Q: A tryptophan on one of the target's helices has phenylalanine, alanine and lysine side chains from the binder gathered around it. The target is a YqcC family protein from Gammaproteobacteria: MMREQQVQERLLAIETQLKTAGLWQAVAPNSEAFASTEPFCVDTMTPLQWLQWVFLPRMQALLDAGAALPVSLAIAPYYEVWLEGEIPERAQLLHCLNALDQLFESPN

The binder is a nanobody, numbered sequentially like the target, and it starts as: QVQLVESGGGLVQAGGSLRLSCAASGFALSDYFMAWYRQAPGKEREWVAAISNNGGLIKYADSVKGRFTISRDNAKNTVYLQMNSLKPEDTAVYYCYVAGFEGYWGQGTQVTVSA

Predicted structure:
Amino acid sequence: MMREQQVQERLLAIETQLKTAGLWQAVAPNSEAFASTEPFCVDTMTPLQWLQWVFLPRMQALLDAGAALPVSLAIAPYYEVWLEGEIPERAQLLHCLNALDQLFESPN
Amino acid sequence: QVQLVESGGGLVQAGGSLRLSCAASGFALSDYFMAWYRQAPGKEREWVAAISNNGGLIKYADSVKGRFTISRDNAKNTVYLQMNSLKPEDTAVYYCYVAGFEGYWGQGTQVTVSA
Repeated sequence: MMREQQVQERLLAIETQLKTAGLWQAVAPNSEAFASTEPFCVDTMTPLQWLQWVFLPRMQALLDAGAALPVSLAIAPYYEVWLEGEIPERAQLLHCLNALDQLFESPN
Repeated sequence: QVQLVESGGGLVQAGGSLRLSCAASGFALSDYFMAWYRQAPGKEREWVAAISNNGGLIKYADSVKGRFTISRDNAKNTVYLQMNSLKPEDTAVYYCYVAGFEGYWGQGTQVTVSA
């Protein structure tokens, strides 16, 4: 479907931006971090860890399986507000996240 | 059905106060990070205040620090924005927003601050 292809392109853009900005991490969080039941794993992961190690893999798995995508997705504001510190190319990362969220705005 | 409904907007003189409410239905706010955004005519939407799902983390935009207070009452499934010392620059439509894998925007409430 066209929407799934667009989602794939947005996920790639996010990954590429993380790598280009030097934000892509080589070492995963420990396995216990993934057991979090909090939104965004806020108790065990940074916003960047959750993005790379939870969100991107989860979305990719849905695409690979042909499974249903979320009805409504909105993650960019979490990063806009709670991504702290000096982040190289922060505005470009937020642009990529907003571009993904826009695919999940109201169906009209 | 999932809804976020803002209320409490209106016309107020500069220096005055308003309290906005955002009531959720169809889901539990205790599962979500919440933010208030605003959008003035001809400008981009900007965040003004944000609060974590349990209220333990709170942030404000620099433009509203010391004047606005965000709070939540999870028992009432409602988030509030207390706006004090209002300025004409605060004139905007105010939206509440929940962040997550299932995120939602409210429809907005108008705040107008006259000189």

How should I read the comparisons?

A: Structures and binding outcomes alike are computed, and nothing is measured. Each candidate carries binder mutations and is compared with the working design, the best so far.

Q: G100 in CDR3 makes a backbone hydrogen bond with the target's A74. Is the G100→P version a better binder?

A: No, it is predicted to be far poorer, and no reliable bound arrangement emerges. Proline lacks an amide hydrogen and restricts the backbone, so it probably disrupts this pairing. G100 stays.

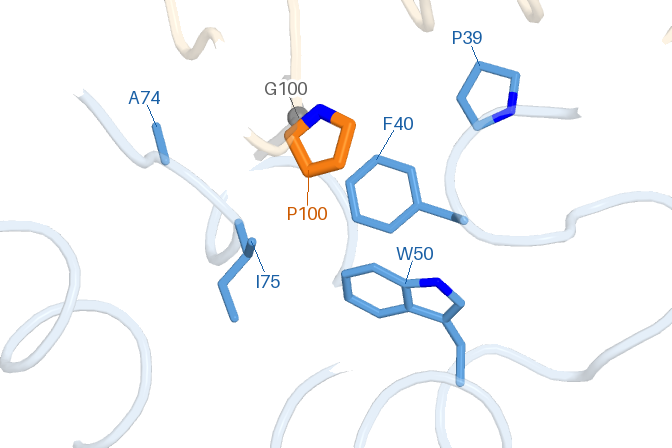
G100→P near target F40, W50 and A74, with the old side chain gray, the new one orange and target residues blue. The close-ups each come from a single predicted structure, whose polar contacts are dashed; the text counts only contacts that most of the models share.

Q: In CDR2, A50 and K59 both touch the target's V81 and W82. K59 also bonds to V81's backbone and forms a salt bridge with target E84. Which direction does binding move with A50→W + K59→Y?

A: Sharply downward in the prediction, so neither is kept. The complex is too uncertain to read contacts from. Crowding by tryptophan or loss of lysine's charge could be responsible.

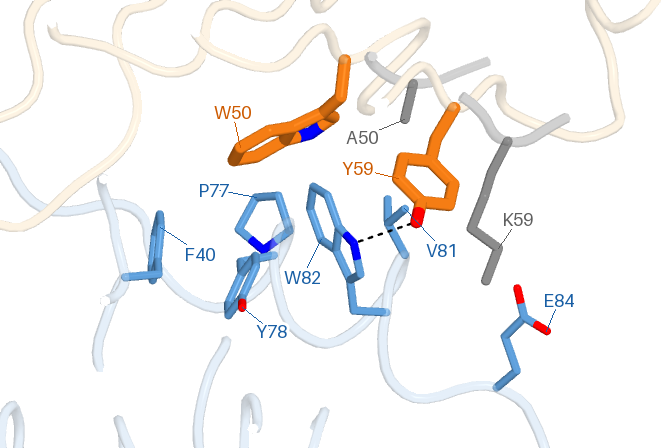
A50→W + K59→Y near target V81, W82 and E84.

Q: A99 in CDR3 rests against the target's F40. Would A99→G make a stronger or weaker candidate?

A: Stronger, by the prediction, and it becomes the working design. Glycine only grazes target P39 and F40, while binder F33 shifts from target P39 and V42 to F40 and V81. Removing the methyl group may let that ring settle better.

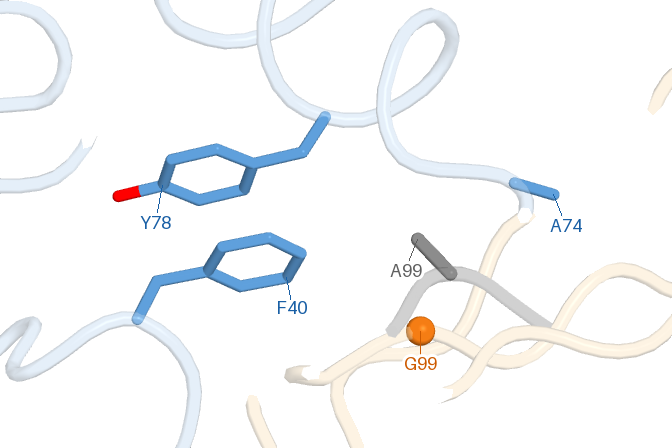
A99→G near target F40, A74 and Y78.

Q: N53 in CDR2 hydrogen-bonds to target E38 and touches P39, while G103 in CDR3 bonds through its backbone to target S72. Which word fits N53→G + G103→A, stronger or weaker?

A: Neither; modelled binding is about equal, so the working design stands. G53 reaches target E38 through its backbone, and binder N54 gains bonds to it too. A103 keeps the bonds to target S72 and adds contact with A74. The mutations may be neutral or may cancel.

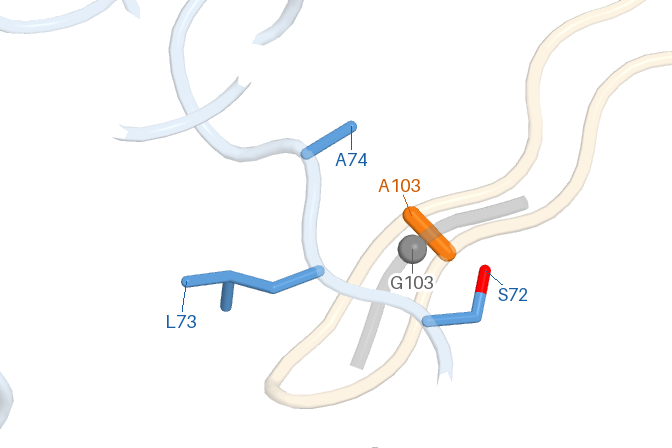
G103→A near target S72, L73 and A74.

Q: F101 in CDR3 nestles among the target's W50, F55, R58, M59 and P70, and binder N53 still meets target E38 and P39. Would N53→S + F101→Y lose grip?

A: Yes, its grip is expected to loosen, and it is set aside. S53 preserves asparagine's contacts, but Y101 loses target W50 and F55. A hydroxyl may suit this largely hydrophobic pocket poorly, though the pair leaves the cause uncertain.

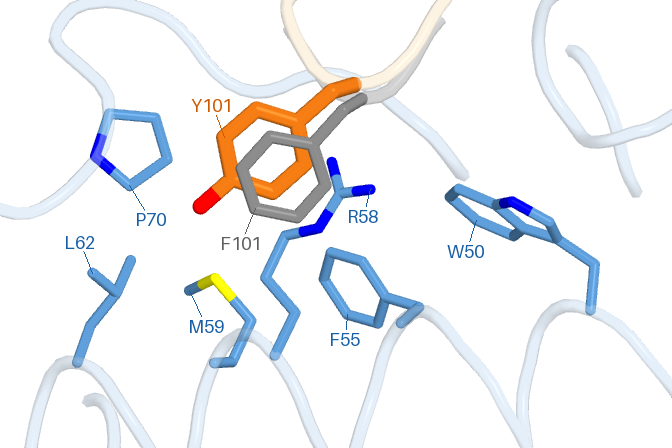
F101→Y near target W50, F55, R58 and M59.

Q: F33 in CDR1 touches target F40, Y78, V81 and W82, and Y104 in CDR3 lies against target S72. Would I regret ordering F33→M + Y104→M?

A: Probably; predicted binding gets much worse, so both aromatics stay. M33 still reaches target P39, F40, V42, Y78 and W82, but M104 only brushes target S72 and A74. Flexible methionines may be poor substitutes for flat rings at either position.

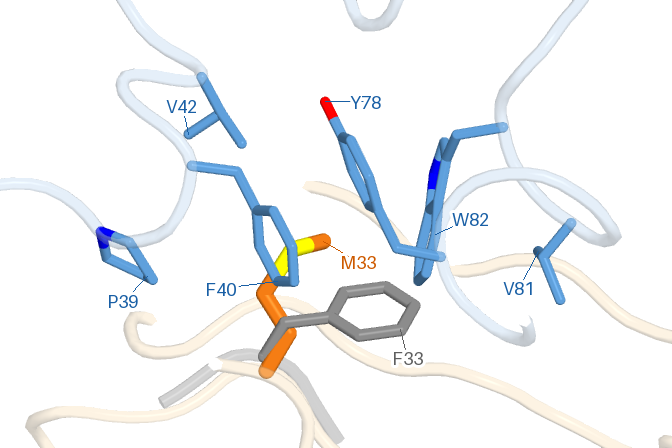
F33→M near target F40, Y78 and W82.

Q: Does G103→A alone, at the glycine bonded to target S72, give a better binder?

A: No, a poorer one in the prediction, so G103 stays. The bonds persist and alanine adds contact with target A74, so contacts don't explain the loss. The backbone may prefer glycine's freedom. This also suggests that N53→G offsets a cost in the earlier pair.

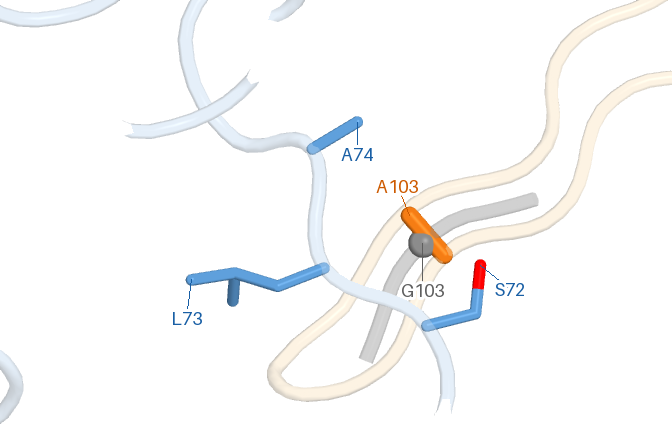
G103→A beside target S72, L73 and A74.

Q: Y97 in CDR3 touches target A74 and P77 and bonds to A74's backbone. Where does binding go with Y97→V + G103→H, which also replaces the glycine bonded to target S72?

A: Steeply downward, as computed, and the pair is dropped. There is no dependable bound structure to inspect. Valine lacks tyrosine's reach and hydroxyl, and histidine may strain or crowd the loop.

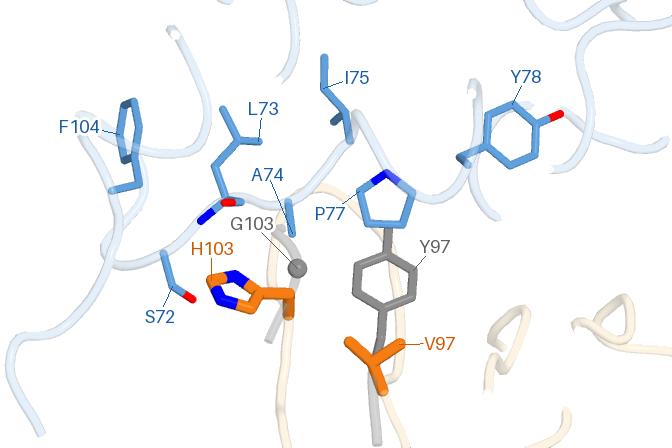
Y97→V + G103→H near target S72, A74 and P77.

Q: Take binder N53, beside target E38 and P39, and binder F101 in its pocket. Is N53→Y + F101→Y a stronger or weaker candidate?

A: Much weaker, the prediction suggests, and neither is kept. Y53 bonds to target E38 and lies against E38, P39 and V42. Y101 loses target W50, and binder F33 loses target F40. Bulk at 53 may compound a poorly placed hydroxyl at 101.

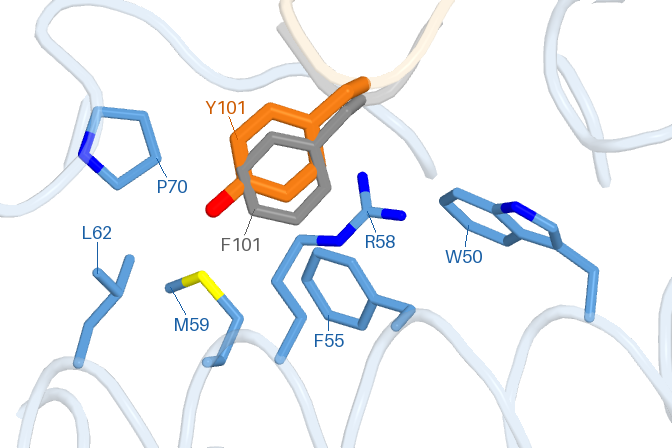
F101→Y among target W50, F55, L62 and P70.

Q: And Y97→V alone, replacing the tyrosine on target A74 and P77: stronger or weaker?

A: Weaker, as modelled, so Y97 stays. Valine keeps contact with target P77 but loses A74. Binder G100 gains a backbone bond to target A74, while binder G103 loses its bond to target S72's backbone. Tyrosine probably helps seat the loop.

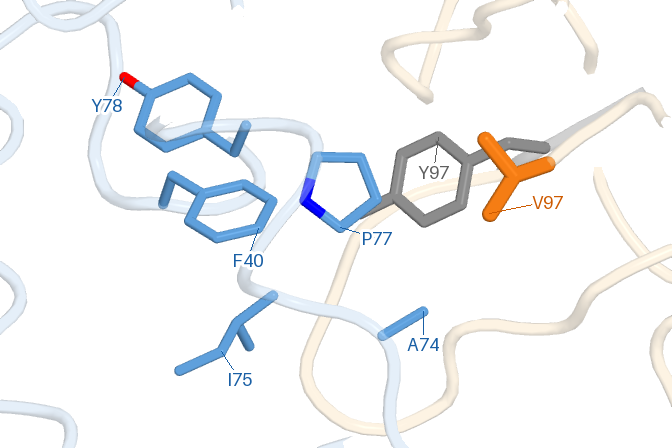
Y97→V near target A74, P77 and Y78.

Q: M34 in CDR1 has no lasting contact with the target. Would M34→A lose grip?

A: No, its predicted grip tightens, and it joins the working design. Alanine makes no steady contact either, so the interface offers no explanation. An indirect change in the nanobody's own packing is possible.

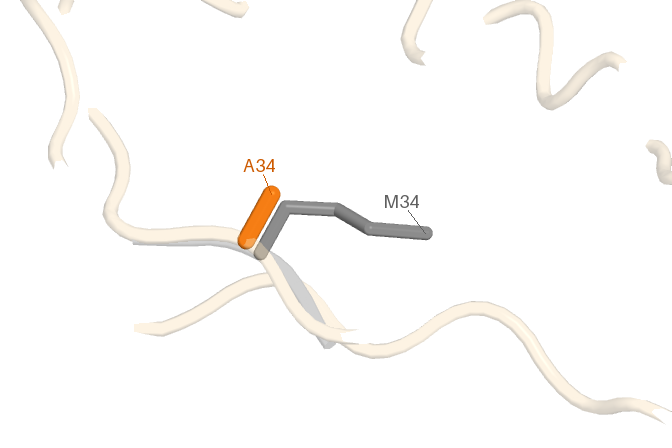
M34→A, with no target residue close enough to be drawn.

Q: Y32 in CDR1 skims target P39, and binder N53 meets target E38 and P39. Is Y32→K + N53→R an order I'd regret?

A: Probably; computed binding falls a long way, and the pair is discarded. K32 still skims target P39. R53 forms a salt bridge with target E38 and a hydrogen bond with T37. At target E80, binder R45 gains a salt bridge while binder W47 loses contact. These contacts don't readily explain so large a loss, and extra charge pairs need not mean better binding.

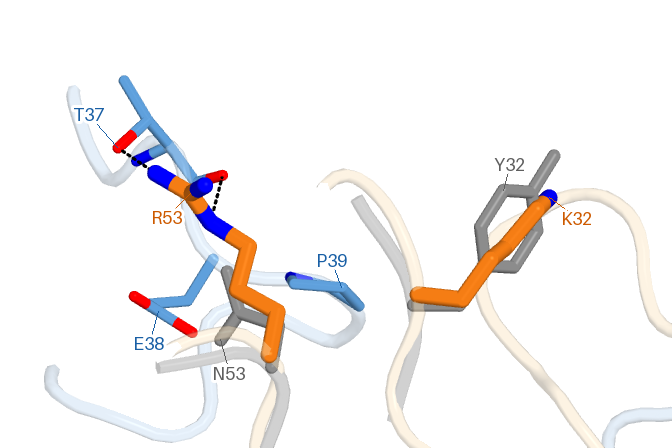
Y32→K + N53→R near target T37, E38 and P39.

Q: S30 in CDR1 has no steady target contact, while N53 has its bond to target E38. Is the S30→G + N53→G version a better binder?

A: Yes, it is predicted to be better, and both carry forward. G30 still has no steady contact. G53's backbone bonds to target E38, as do binder N54's backbone and side chain, and binder F33 gains target P39. Glycine may let CDR2 wrap around the glutamate, though S30→G could also contribute.

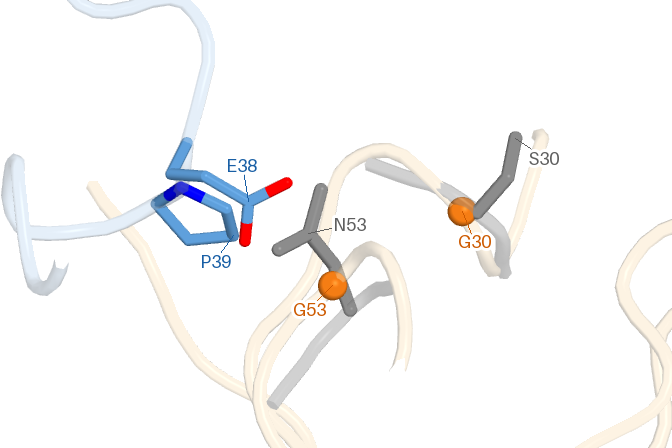
S30→G + N53→G near target E38 and P39.

Q: Binder F33 now touches target P39, F40, Y78, V81 and W82, and binder F101 touches target F55, R58, M59, L62 and P70. Which way does binding move with F33→W + F101→L?

A: Nowhere much; the prediction stays about flat, and both phenylalanines remain. W33 trades target P39 for P77. L101 meets target W50, F55 and L73 and makes a backbone bond with A74, while binder Y37 and Y97 lose some contacts. Both replacements may be tolerated, or a gain may hide a loss.

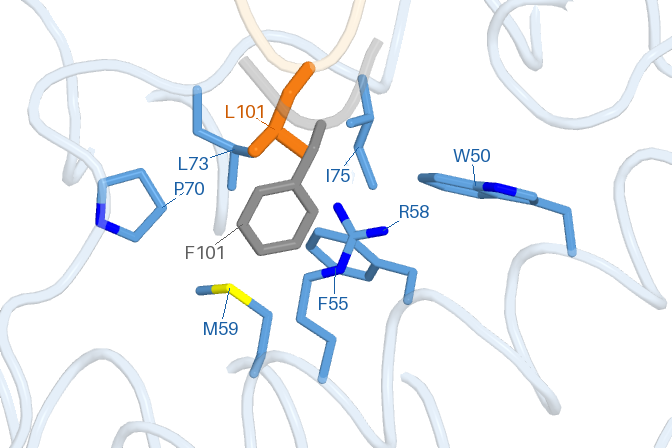
F101→L near target W50, F55 and L73.

Q: E102 in CDR3 bonds to the backbone of target V71, next to binder F101 in the pocket. Would F101→M + E102→W be stronger or weaker?

A: Far weaker, as modelled, so neither is adopted. M101 touches target W50, F55, R58 and M59. W102 leans on target P70 without the V71 bond, and binder G103 loses its bond to target S72's backbone. Disturbed hydrogen bonding along the loop is a plausible cause.

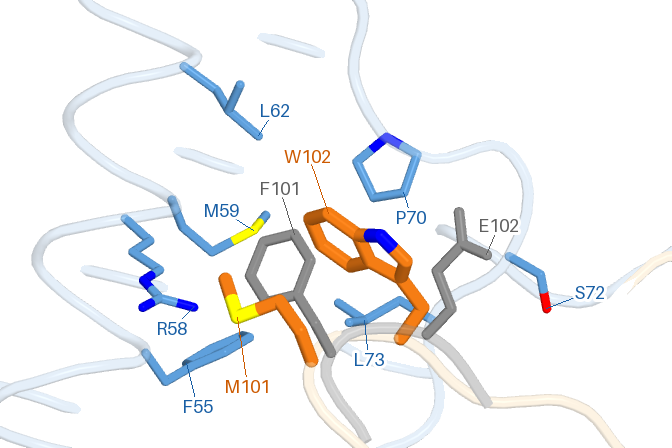
F101→M + E102→W near target F55, M59, P70 and S72.

Q: In CDR2, S52 hardly reaches target E38 and V42, and G56 has no steady contact. Is binding with S52→N + G56→R stronger or weaker?

A: Stronger in the prediction, and both enter the working design. N52 hydrogen-bonds to target E38 and rests on V42, while R56 finds no steady partner. Binder A50 regains target W82, and binder F33 loses target V81. Asparagine's longer reach is a plausible reason, but its effect isn't separated from arginine's.

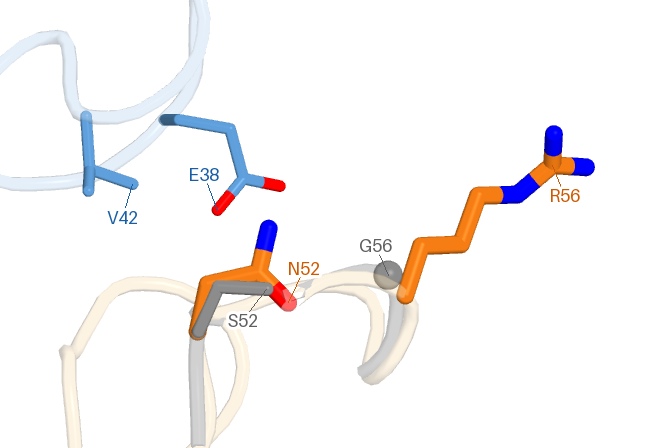
S52→N + G56→R near target E38 and V42.

Q: Which design is best overall?

A: The one carrying S30→G + M34→A + S52→N + N53→G + G56→R + A99→G. It is predicted to bind far better than the start, with a confidently modelled interface: QVQLVESGGGLVQAGGSLRLSCAASGFALGDYFAAWYRQAPGKEREWVAAINGNGRLIKYADSVKGRFTISRDNAKNTVYLQMNSLKPEDTAVYYCYVGGFEGYWGQGTQVTVSA

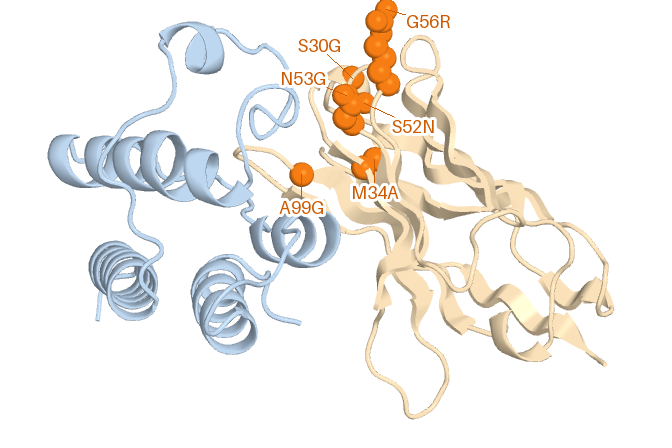
The final complex, with the target pale blue, the binder pale orange and side chains that differ from the start as orange spheres.

Q: What does this target want from a binder?

A: The predictions favor an aromatic at binder position 33 against target F40, Y78 and W82, and a hydrophobic side chain at 101 in the pocket around target F55 and M59. Phenylalanine serves at both, with tryptophan at 33 and leucine at 101 about equal as a pair. They also favor binder Y97 on target A74 and P77, and glycines at 99, 100 and 103, with binder E102 and G103 bonding to target V71 and S72.

In CDR2, the favored arrangement gathers N52, G53 and N54 around target E38, keeps A50 small, and pairs K59 with target E84. Framework Y37, W47 and W105 cover target P77, E80 and V81, though no candidate varies them.

The predictions argue against proline at 100, valine at 97 and even alanine at 103. Tyrosine at 101, large residues at 50, 53 or 102, and methionine in place of the interface aromatics also look unfavorable, although that evidence comes only from paired mutations.